# Antibody Fv variants against a bacterial YCII-related domain-containing protein

The target was a bacterial YCII-related domain-containing protein.

Target sequence: MRQYLISFPSEAMDITDDELPAVADAAYAWVQEAAAAGVLLFTGGIDEDVAVVTVAGDGTVTDGASFPQSQDLNGGYAVIEVETRDEAVEWARKVAVACRCSQELRVFQDSPRVAELLPHLPR

Starting Fv: VH: QVQLVQSGAEVKKPGSSVKVSCKASGGSFDRVTYSWVRQAPGQGLEWMGRIIPSYDYTNYAQKFQGRVTITADKSTSTAYMELSSLRSEDTAVYYCARKNQIDIPLVSPRYIVVWGQGTAVTVSS VL: DIQMTQSPSSLSASVGDRVTITCRASQSVSRKFSWYQQKPGKAPKLLIYAASKLRSGVPSRFSGSGSGTDFTLTITSLQPEDFATYYCQQAFSSTYTFGQGTKVEIK

Backbone model:
């Protein structure tokens, strides 16, 4: 089994406010299906109303992001755990239909030592 | 559906403070962002700041930093804005406002839909 | 804070005219941008969100365009109820800002 990240930036969801209720229902149905299948570890959207901060190792907190690659990080995220990459692609395809936008799929590195430290994480 | 009802008009002297209330009804209070926006006579809209009551998070426009305090009382579904060290140029209508409430994963709309009726604050000697 | 500059500050127009209002941001706000209409004594009303999407119930004579720093609101055939002040607003940063407003008056 591996953990996969499914994500999209807020700008990719190009829908009207009239479409929002139907998209919400479809996205919620996807969450229900993934949870019932036991594959969903987490889902959430970045709260863009909360200002980003940069935290240094000395505890210094500075307003704003520090990296060009993540300066505008936003959008929706889901973490799933499935046996195969083909299964992950199919879950990503289904949420792409629900949210009416393409989804990016990434895989987390396999880390057995970390897994031993987190045996009680909810699934 | 969601309604925002603000406290009544106030007349204040320079150097004093004003605290305006905004009571929400018809929906979840604490999981939504509330903004405060003011408008001086004949002038434009100025965003003052926000609160997310469930997160107890505030941030303020630079112009008002140090003079404005935005708070919320979850038990009464009421947001508050307090502006201190009042000057004549603080004479304005003060609005509370919030974005549309959407309970879906993966989406965060960024526009203001619901406005209170406004509270006139007059600062005069 | 991101500065929003509207042009013009005011204009006079007749019923049936085409009206164009512009708004420039001091830095890119992507498409996280809205237009509001305000009539005297009333709270602002959302017209357009995400730069170009009409809020439900807004007449199709209103349109918005732009991305990044330069945005336009167009009214293709001005009606009597459209005489109002219009404000742009960015929602890109955590500190929202409004433009100074454009007053549309009857000629």
């Amino acid at each position: 089994m591996r953990q996969y990240l499914i994500s999209f930036p807020s700008e990719a969801m190009d829908i009207t406010d009239d479409e929002l209720p139907a998209v919400a229902d479809a996205a919620y149905a996807w969450v229900q299906e993934a949870a019932a299948a036991g594959v969903l570890l987490f889902t959430g959207g970045i709260d863009e109303d909360v200002a980003v901060v940069t935290v240094a190792g000395d505890g210094t907190v500075t307003d704003g992001a520090s990296f060009p690659q993540s300066q505008d990080l936003n959008g929706g995220y889901a973490v799933i755990e499935v046996e195969t990459r083909d299964e992950a692609v199919e879950w990503a395809r289904k949420v792409a239909v629900a949210c009416r936008c393409s989804q990016e799929l990434r895989v987390f590195q396999d880390s057995p030592r970390v897994a031993e430290l987190l045996p009680h994480l909810p699934r | 559906q969601v309604q925002l009802v603000q406290s009544g008009a106030e007349v204040k002297k320079p150097g004093s403070s004003v605290k305006v209330s905004c009571k929400a009804s018809g929906g979840s209070f604490d999981r939504v962002t509330y903004s405060w926006v003011r408008q001086a006579p004949g002038q434009g809209l100025e965003w003052m700041g926000r609160i997310i009551p469930s997160y107890d998070y505030t941030n303020y426009a630079q112009k008002f930093q140090g003079r404005v305090t935005i708070t919320a009382d979850k038990s009464t579904s009421t947001a508050y804005m307090e502006l201190s060290s009042l000057r004549s140029e603080d004479t304005a209508v003060y609005y509370c406002a919030r974005k549309n409430q959407i309970d879906i994963p993966l989406v965060s709309p960024r526009y203001i839909v619901v406005w209170g009726q406004g509270t006139a604050v007059t600062v005069s000697s | 804070d991101i500065q929003m500059t509207q042009s013009p500050s005011s204009l006079s127009a007749s019923v049936g005219d085409r009206v164009t209002i512009t708004c420039r941001a001091s830095q890119s706000v992507s498409r996280k941008f809205s237009w509001y209409q305000q009539k005297p004594g009333k709270a602002p009303k959302l017209l357009i969100y995400a730069a170009s999407k009409l809020r439900s119930g807004v007449p199709s004579r209103f349109s918005g365009s732009g991305s990044g720093t330069d945005f336009t609101l167009t009214i293709t055939s001005l009606q009597p109820e459209d005489f109002a002040t219009y404000y742009c607003q960015q929602a890109f940063s955590s500190t929202y800002t409004f433009g100074q407003g454009t007053k549309v008056e009857i000629k």

All structures and binding effects described here were computed, and none is an experimental result.

## 1. H:Y57→S and L:S94→R

Combining H:Y57→S with L:S94→R reduced predicted binding. (H: and L: mark the heavy and light chains, each numbered sequentially; unprefixed residues belong to the target.) In CDR-H2, H:Y57 had rested against V50 and hydrogen-bonded to the A51 backbone, but serine made no lasting contact. The arginine in CDR-L3 kept its predecessor's contact with A51 and reached D49, without forming a salt bridge. CDR-H3 also lost contacts with F8, A27 and the E48 backbone. Removing the tyrosine was a plausible cause, though neither substitution was tested alone, and the starting Fv remained the working design.

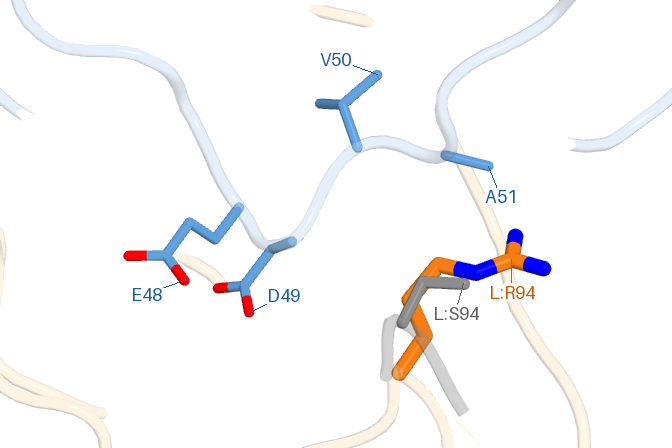
L:S94→R beside E48, D49, V50 and A51, with the old side chain in gray, the new one in orange and target residues in blue. The close-ups each come from a single predicted structure, whose polar contacts are dashed; the text goes by what most predictions agree on, which may be fewer bonds.

## 2. H:V107→F

With H:V107→F alone, predicted binding was essentially unchanged. This CDR-H3 valine lay against M13, and phenylalanine kept that contact while extending to S10. The larger ring was accommodated but apparently added little in this setting, so it was not retained.

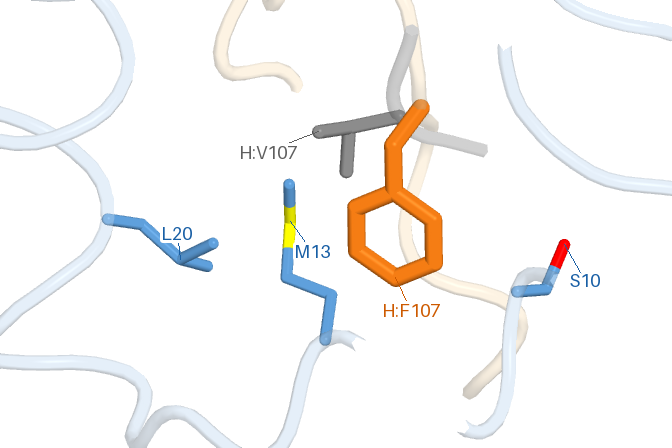
H:V107→F with target residues S10, M13 and L20.

## 3. H:L106→W, H:V107→F and L:K32→R

Computed binding went up when H:L106→W, H:V107→F and L:K32→R were made together. At the tip of CDR-H3, leucine had touched F8 and G76. Tryptophan kept both, reached A27, W30, V31, G44, V95 and C99, and hydrogen-bonded to T43. An indole suits such a pocket, offering a broad nonpolar face along with an NH donor.

H:F107 now lay against M13 and L20, while L:R32 in CDR-L1 preserved the lysine's salt bridges to E11 and E48. Elsewhere, L:S30 gained a hydrogen bond to E11 and L:Y96 lost its bond to D49. The tryptophan looked like the main contributor, although this variant could not establish that. All three substitutions entered the working design.

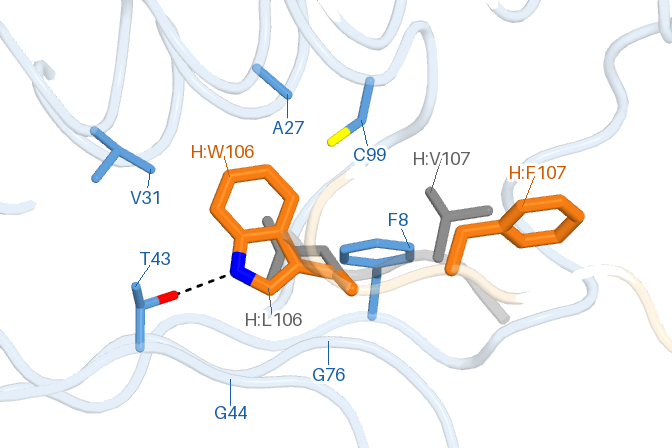
H:L106→W and H:V107→F with F8, A27, V31, T43, G44, G76 and C99 of the target.

## 4. H:I52→H and H:Y57→L

The CDR-H2 pair H:I52→H and H:Y57→L had a strongly negative predicted effect. Histidine kept the isoleucine's contact with D49 and added V50. Leucine still met V50 but could not supply the tyrosine's hydrogen bond to the A51 backbone. The Fv shifted on the target, H:R50 lost its packing against D49, and H:T33 exchanged its hydrogen bond to D49 for one involving backbone. The pair seemed to disturb the fit around this loop and was discarded.

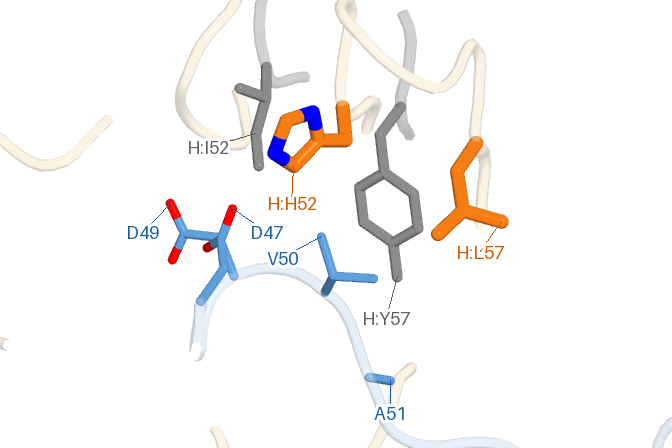
H:I52→H and H:Y57→L next to target residues D47, D49, V50 and A51.

## 5. H:Y111→D

On its own, H:Y111→D was expected to reduce affinity. The tyrosine, late in CDR-H3, had hydrogen-bonded to D17, whereas aspartate made no sustained target contact. A short carboxylate is a poor partner for another aspartate, so lost reach and charge repulsion may both have mattered. H:T33 and H:R50 also loosened against D49. The working design kept its tyrosine.

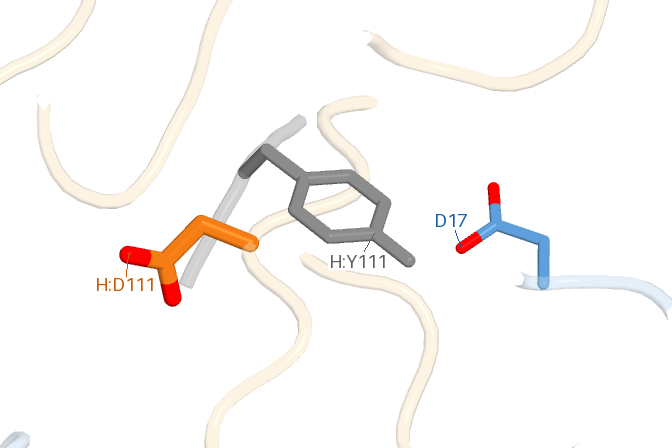
H:Y111→D and target residue D17.

## 6. H:I104→M and L:R55→E

The variant carrying H:I104→M and L:R55→E showed no appreciable change in computed binding. Methionine extended the isoleucine's contacts with V23 and A24 to M13 and A27. In CDR-L2, glutamate replaced an arginine that had only grazed D17, bringing like charges close together, and the L:S30 bond to E11 disappeared. The effects may have cancelled, or each may have been small. Neither substitution was kept.

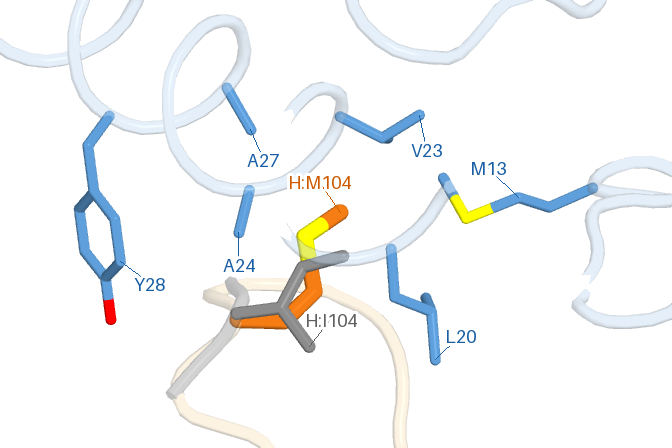
H:I104→M among target residues M13, L20, V23, A24, A27 and Y28.

## 7. H:I104→S

Predicted binding improved with the single substitution H:I104→S. Serine gave up the isoleucine's contact with V23 and kept only A24, but its neighbours gained. H:P105 formed a backbone-to-backbone hydrogen bond with G45, in a target strand, and H:F107 spread onto V23 and A24. The smaller side chain probably let the loop settle and made room for the phenyl ring, which would also fit the lack of gain in the methionine variant. Serine was carried forward.

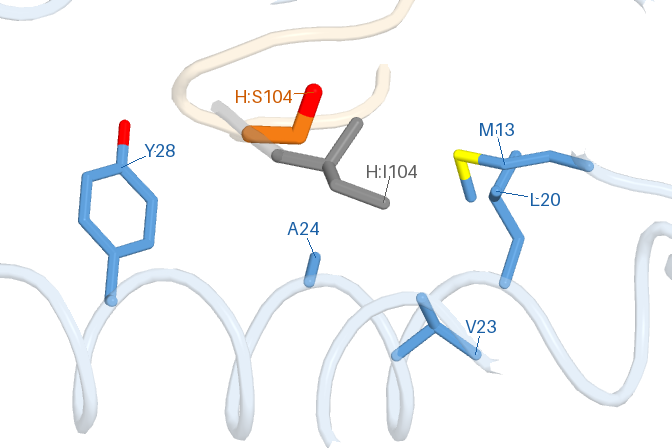
H:I104→S with M13, L20, V23, A24 and Y28 of the target.

## 8. H:R50→S, H:W106→F and L:F92→I

Together, H:R50→S, H:W106→F and L:F92→I lowered computed binding. The CDR-H2 arginine had lain along D49 and hydrogen-bonded to its backbone, and serine did neither. Phenylalanine still occupied the pocket but lost W30, V31 and the hydrogen bond to T43, and the H:P105 bond to G45 went too. L:I92 was as peripheral as the residue it replaced. New contacts from L:S94 and L:Y96 to D49 did not compensate. Either heavy-chain change could have explained the decline, and the working design stood.

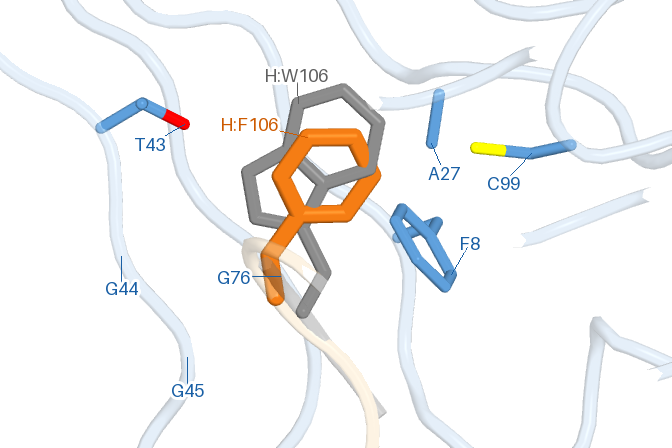
H:W106→F surrounded by target residues F8, A27, T43, G44, G45, G76 and C99.

## 9. H:Y57→M, H:I102→V and L:S56→R

For H:Y57→M, H:I102→V and L:S56→R, the predicted effect was negative. Methionine only brushed V50 and lacked the bond to A51, which L:S94 also stopped touching. Valine preserved the isoleucine's contact with L20. In CDR-L2, arginine turned a marginal contact with D18 into a salt bridge and also lay against D17. Since those two positions kept or gained contacts, suspicion again fell on losing the tyrosine. The variant was set aside.

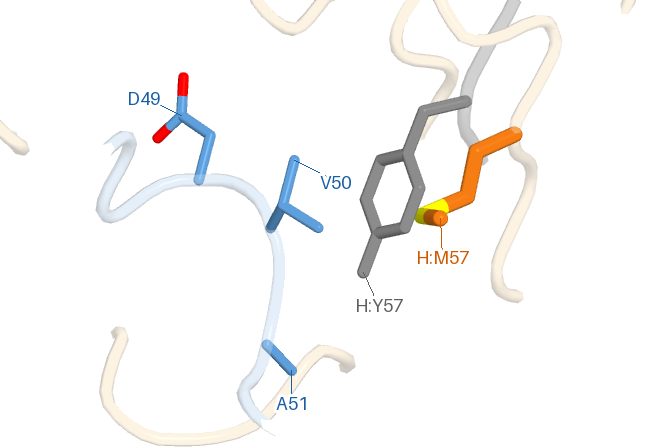
H:Y57→M near target residues D49, V50 and A51.

## 10. H:Y57→H, H:F107→L and H:Y111→R

Computed binding went down sharply with H:Y57→H, H:F107→L and H:Y111→R. Although aromatic, histidine held neither V50 nor A51. Leucine retained M13 but surrendered L20, V23 and A24 on the target helix. Arginine replaced the hydrogen bond and packing of H:Y111 against D17 with a salt bridge. That complementary charge evidently could not offset the other changes, and none was adopted.

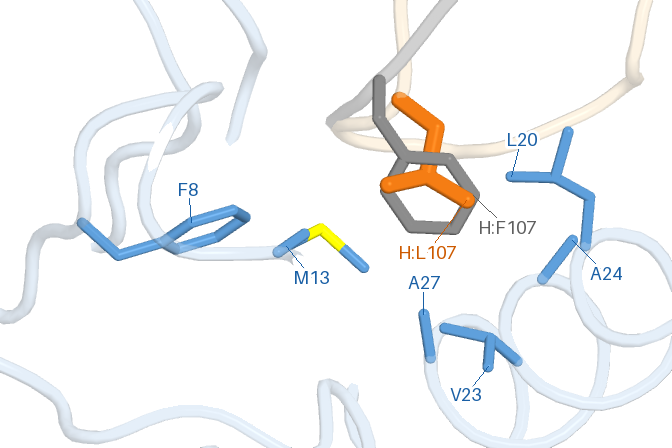
H:F107→L with target residues F8, M13, L20, V23, A24 and A27.

## 11. H:F107→A and L:S30→R

Pairing H:F107→A with L:S30→R was expected to reduce affinity. Alanine scarcely reached M13 and L20 and left V23 and A24 altogether. The CDR-L1 arginine formed salt bridges with E11 and D72, where serine had made only a glancing contact with E11. The ring had added little in variant 2, but it may have become more valuable once H:S104 let it lie against the helix. The working design was left as it was.

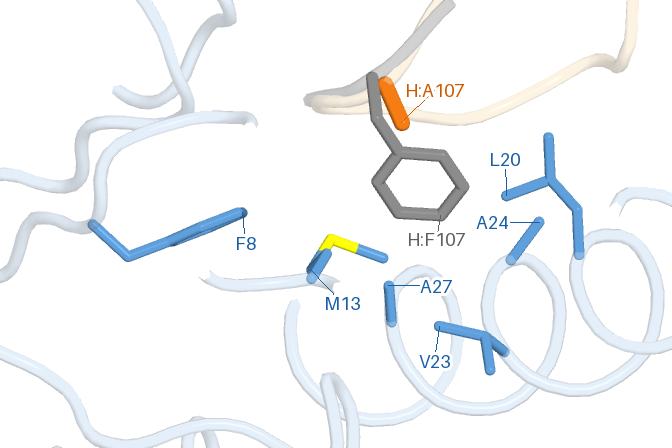
H:F107→A facing F8, M13, L20, V23, A24 and A27 of the target.

## 12. H:N100→F and L:A91→Y

H:N100→F with L:A91→Y had a positive predicted effect. Near the start of CDR-H3, asparagine had hardly engaged D17. Phenylalanine packed against both D17 and L20, and H:I102 gained A24, extending the nonpolar cover of the helix. Neither residue at L:91 made steady target contact, so any contribution there was presumably indirect. The contacts pointed to the phenylalanine without isolating it, and both substitutions joined the working design.

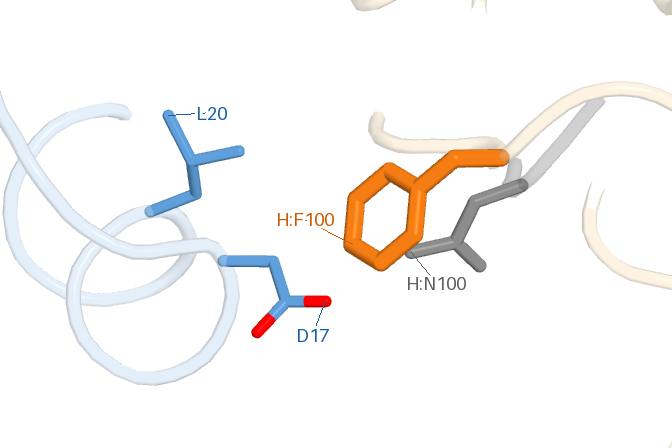
H:N100→F beside target residues D17 and L20.

## 13. H:F100→I and L:S56→R

After H:F100→I and L:S56→R, predicted binding stayed about level. Isoleucine retained only faint contact with D17 and L20, while arginine again bridged to D18. The salt bridge may have balanced the lost packing, or the ring may have mattered less than its contacts suggested. The working design did not change.

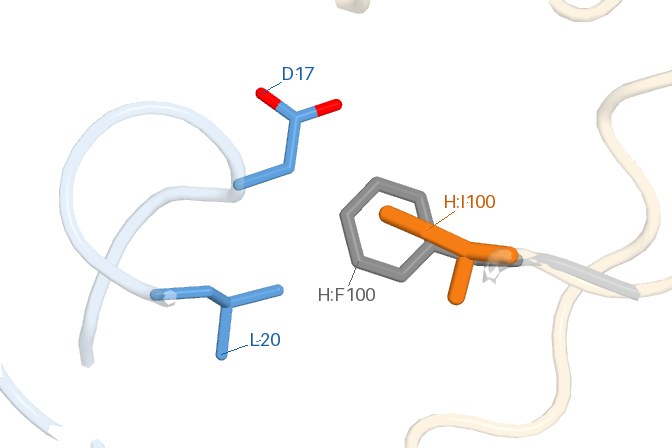
H:F100→I with D17 and L20 of the target.

## 14. H:W106→N

The lone substitution H:W106→N greatly reduced predicted binding. Asparagine touched only T43, without the hydrogen bond, and abandoned the rest of the pocket. H:Q101 found hydrogen bonds to D47 and D49, and H:F107 reached F8, but H:T33 and H:R50 lost packing against D49 and H:Y57 lost its bond to A51. This isolated the importance of tryptophan and suggested that it also steadied distant parts of the interface. It stayed in the working design.

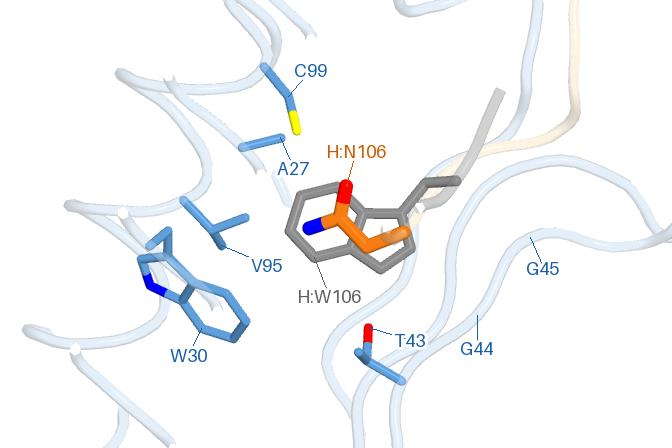
H:W106→N with target residues A27, W30, T43, G44, G45, V95 and C99.

## The final design and what the target favors

Variant 12 was the best overall, with predicted binding far above that of the starting Fv and a confidently modelled interface. It carried H:N100→F, H:I104→S, H:L106→W, H:V107→F, L:K32→R and L:A91→Y.

Final Fv: VH: QVQLVQSGAEVKKPGSSVKVSCKASGGSFDRVTYSWVRQAPGQGLEWMGRIIPSYDYTNYAQKFQGRVTITADKSTSTAYMELSSLRSEDTAVYYCARKFQIDSPWFSPRYIVVWGQGTAVTVSS VL: DIQMTQSPSSLSASVGDRVTITCRASQSVSRRFSWYQQKPGKAPKLLIYAASKLRSGVPSRFSGSGSGTDFTLTITSLQPEDFATYYCQQYFSSTYTFGQGTKVEIK

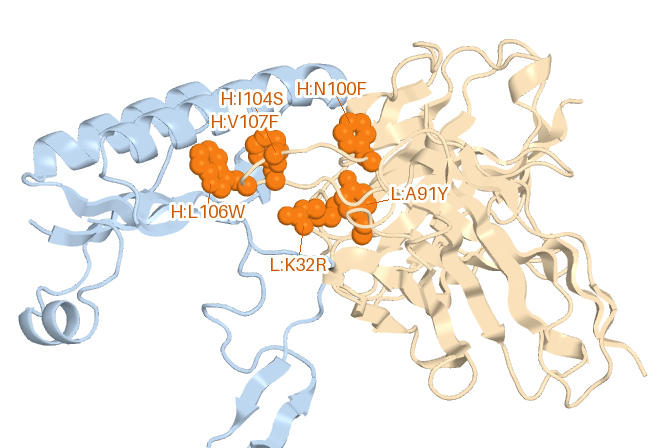
The final complex, with the target in pale blue, the binder in pale orange and side chains that differ from the start as orange spheres.

Above all, the predictions favored tryptophan at H:106, filling the pocket lined by F8, A27, W30, V31, V95 and C99 and hydrogen-bonding to T43. They favored a small residue at H:104, which apparently allowed H:P105 to bond with G45 and phenylalanine at H:107 to cover M13, L20, V23 and A24. Phenylalanine at H:100 was compatible with the same helix, though the evidence for needing it was weaker.

Around D49 to A51, the modelled interface relied on hydrogen bonds from H:T33, H:R50 and H:Y57 and salt bridges from H:K99 and H:R110. Every variant replacing H:Y57 fared worse, albeit always alongside other substitutions. Basic residues at L:32, L:53 and L:55 complemented E48, D14 and D17, but extra peripheral salt bridges never produced a net predicted gain when packing was lost elsewhere. The predictions argued against shrinking H:106 or H:107, giving up the tyrosine at H:57, or placing an acid at H:111 opposite D17.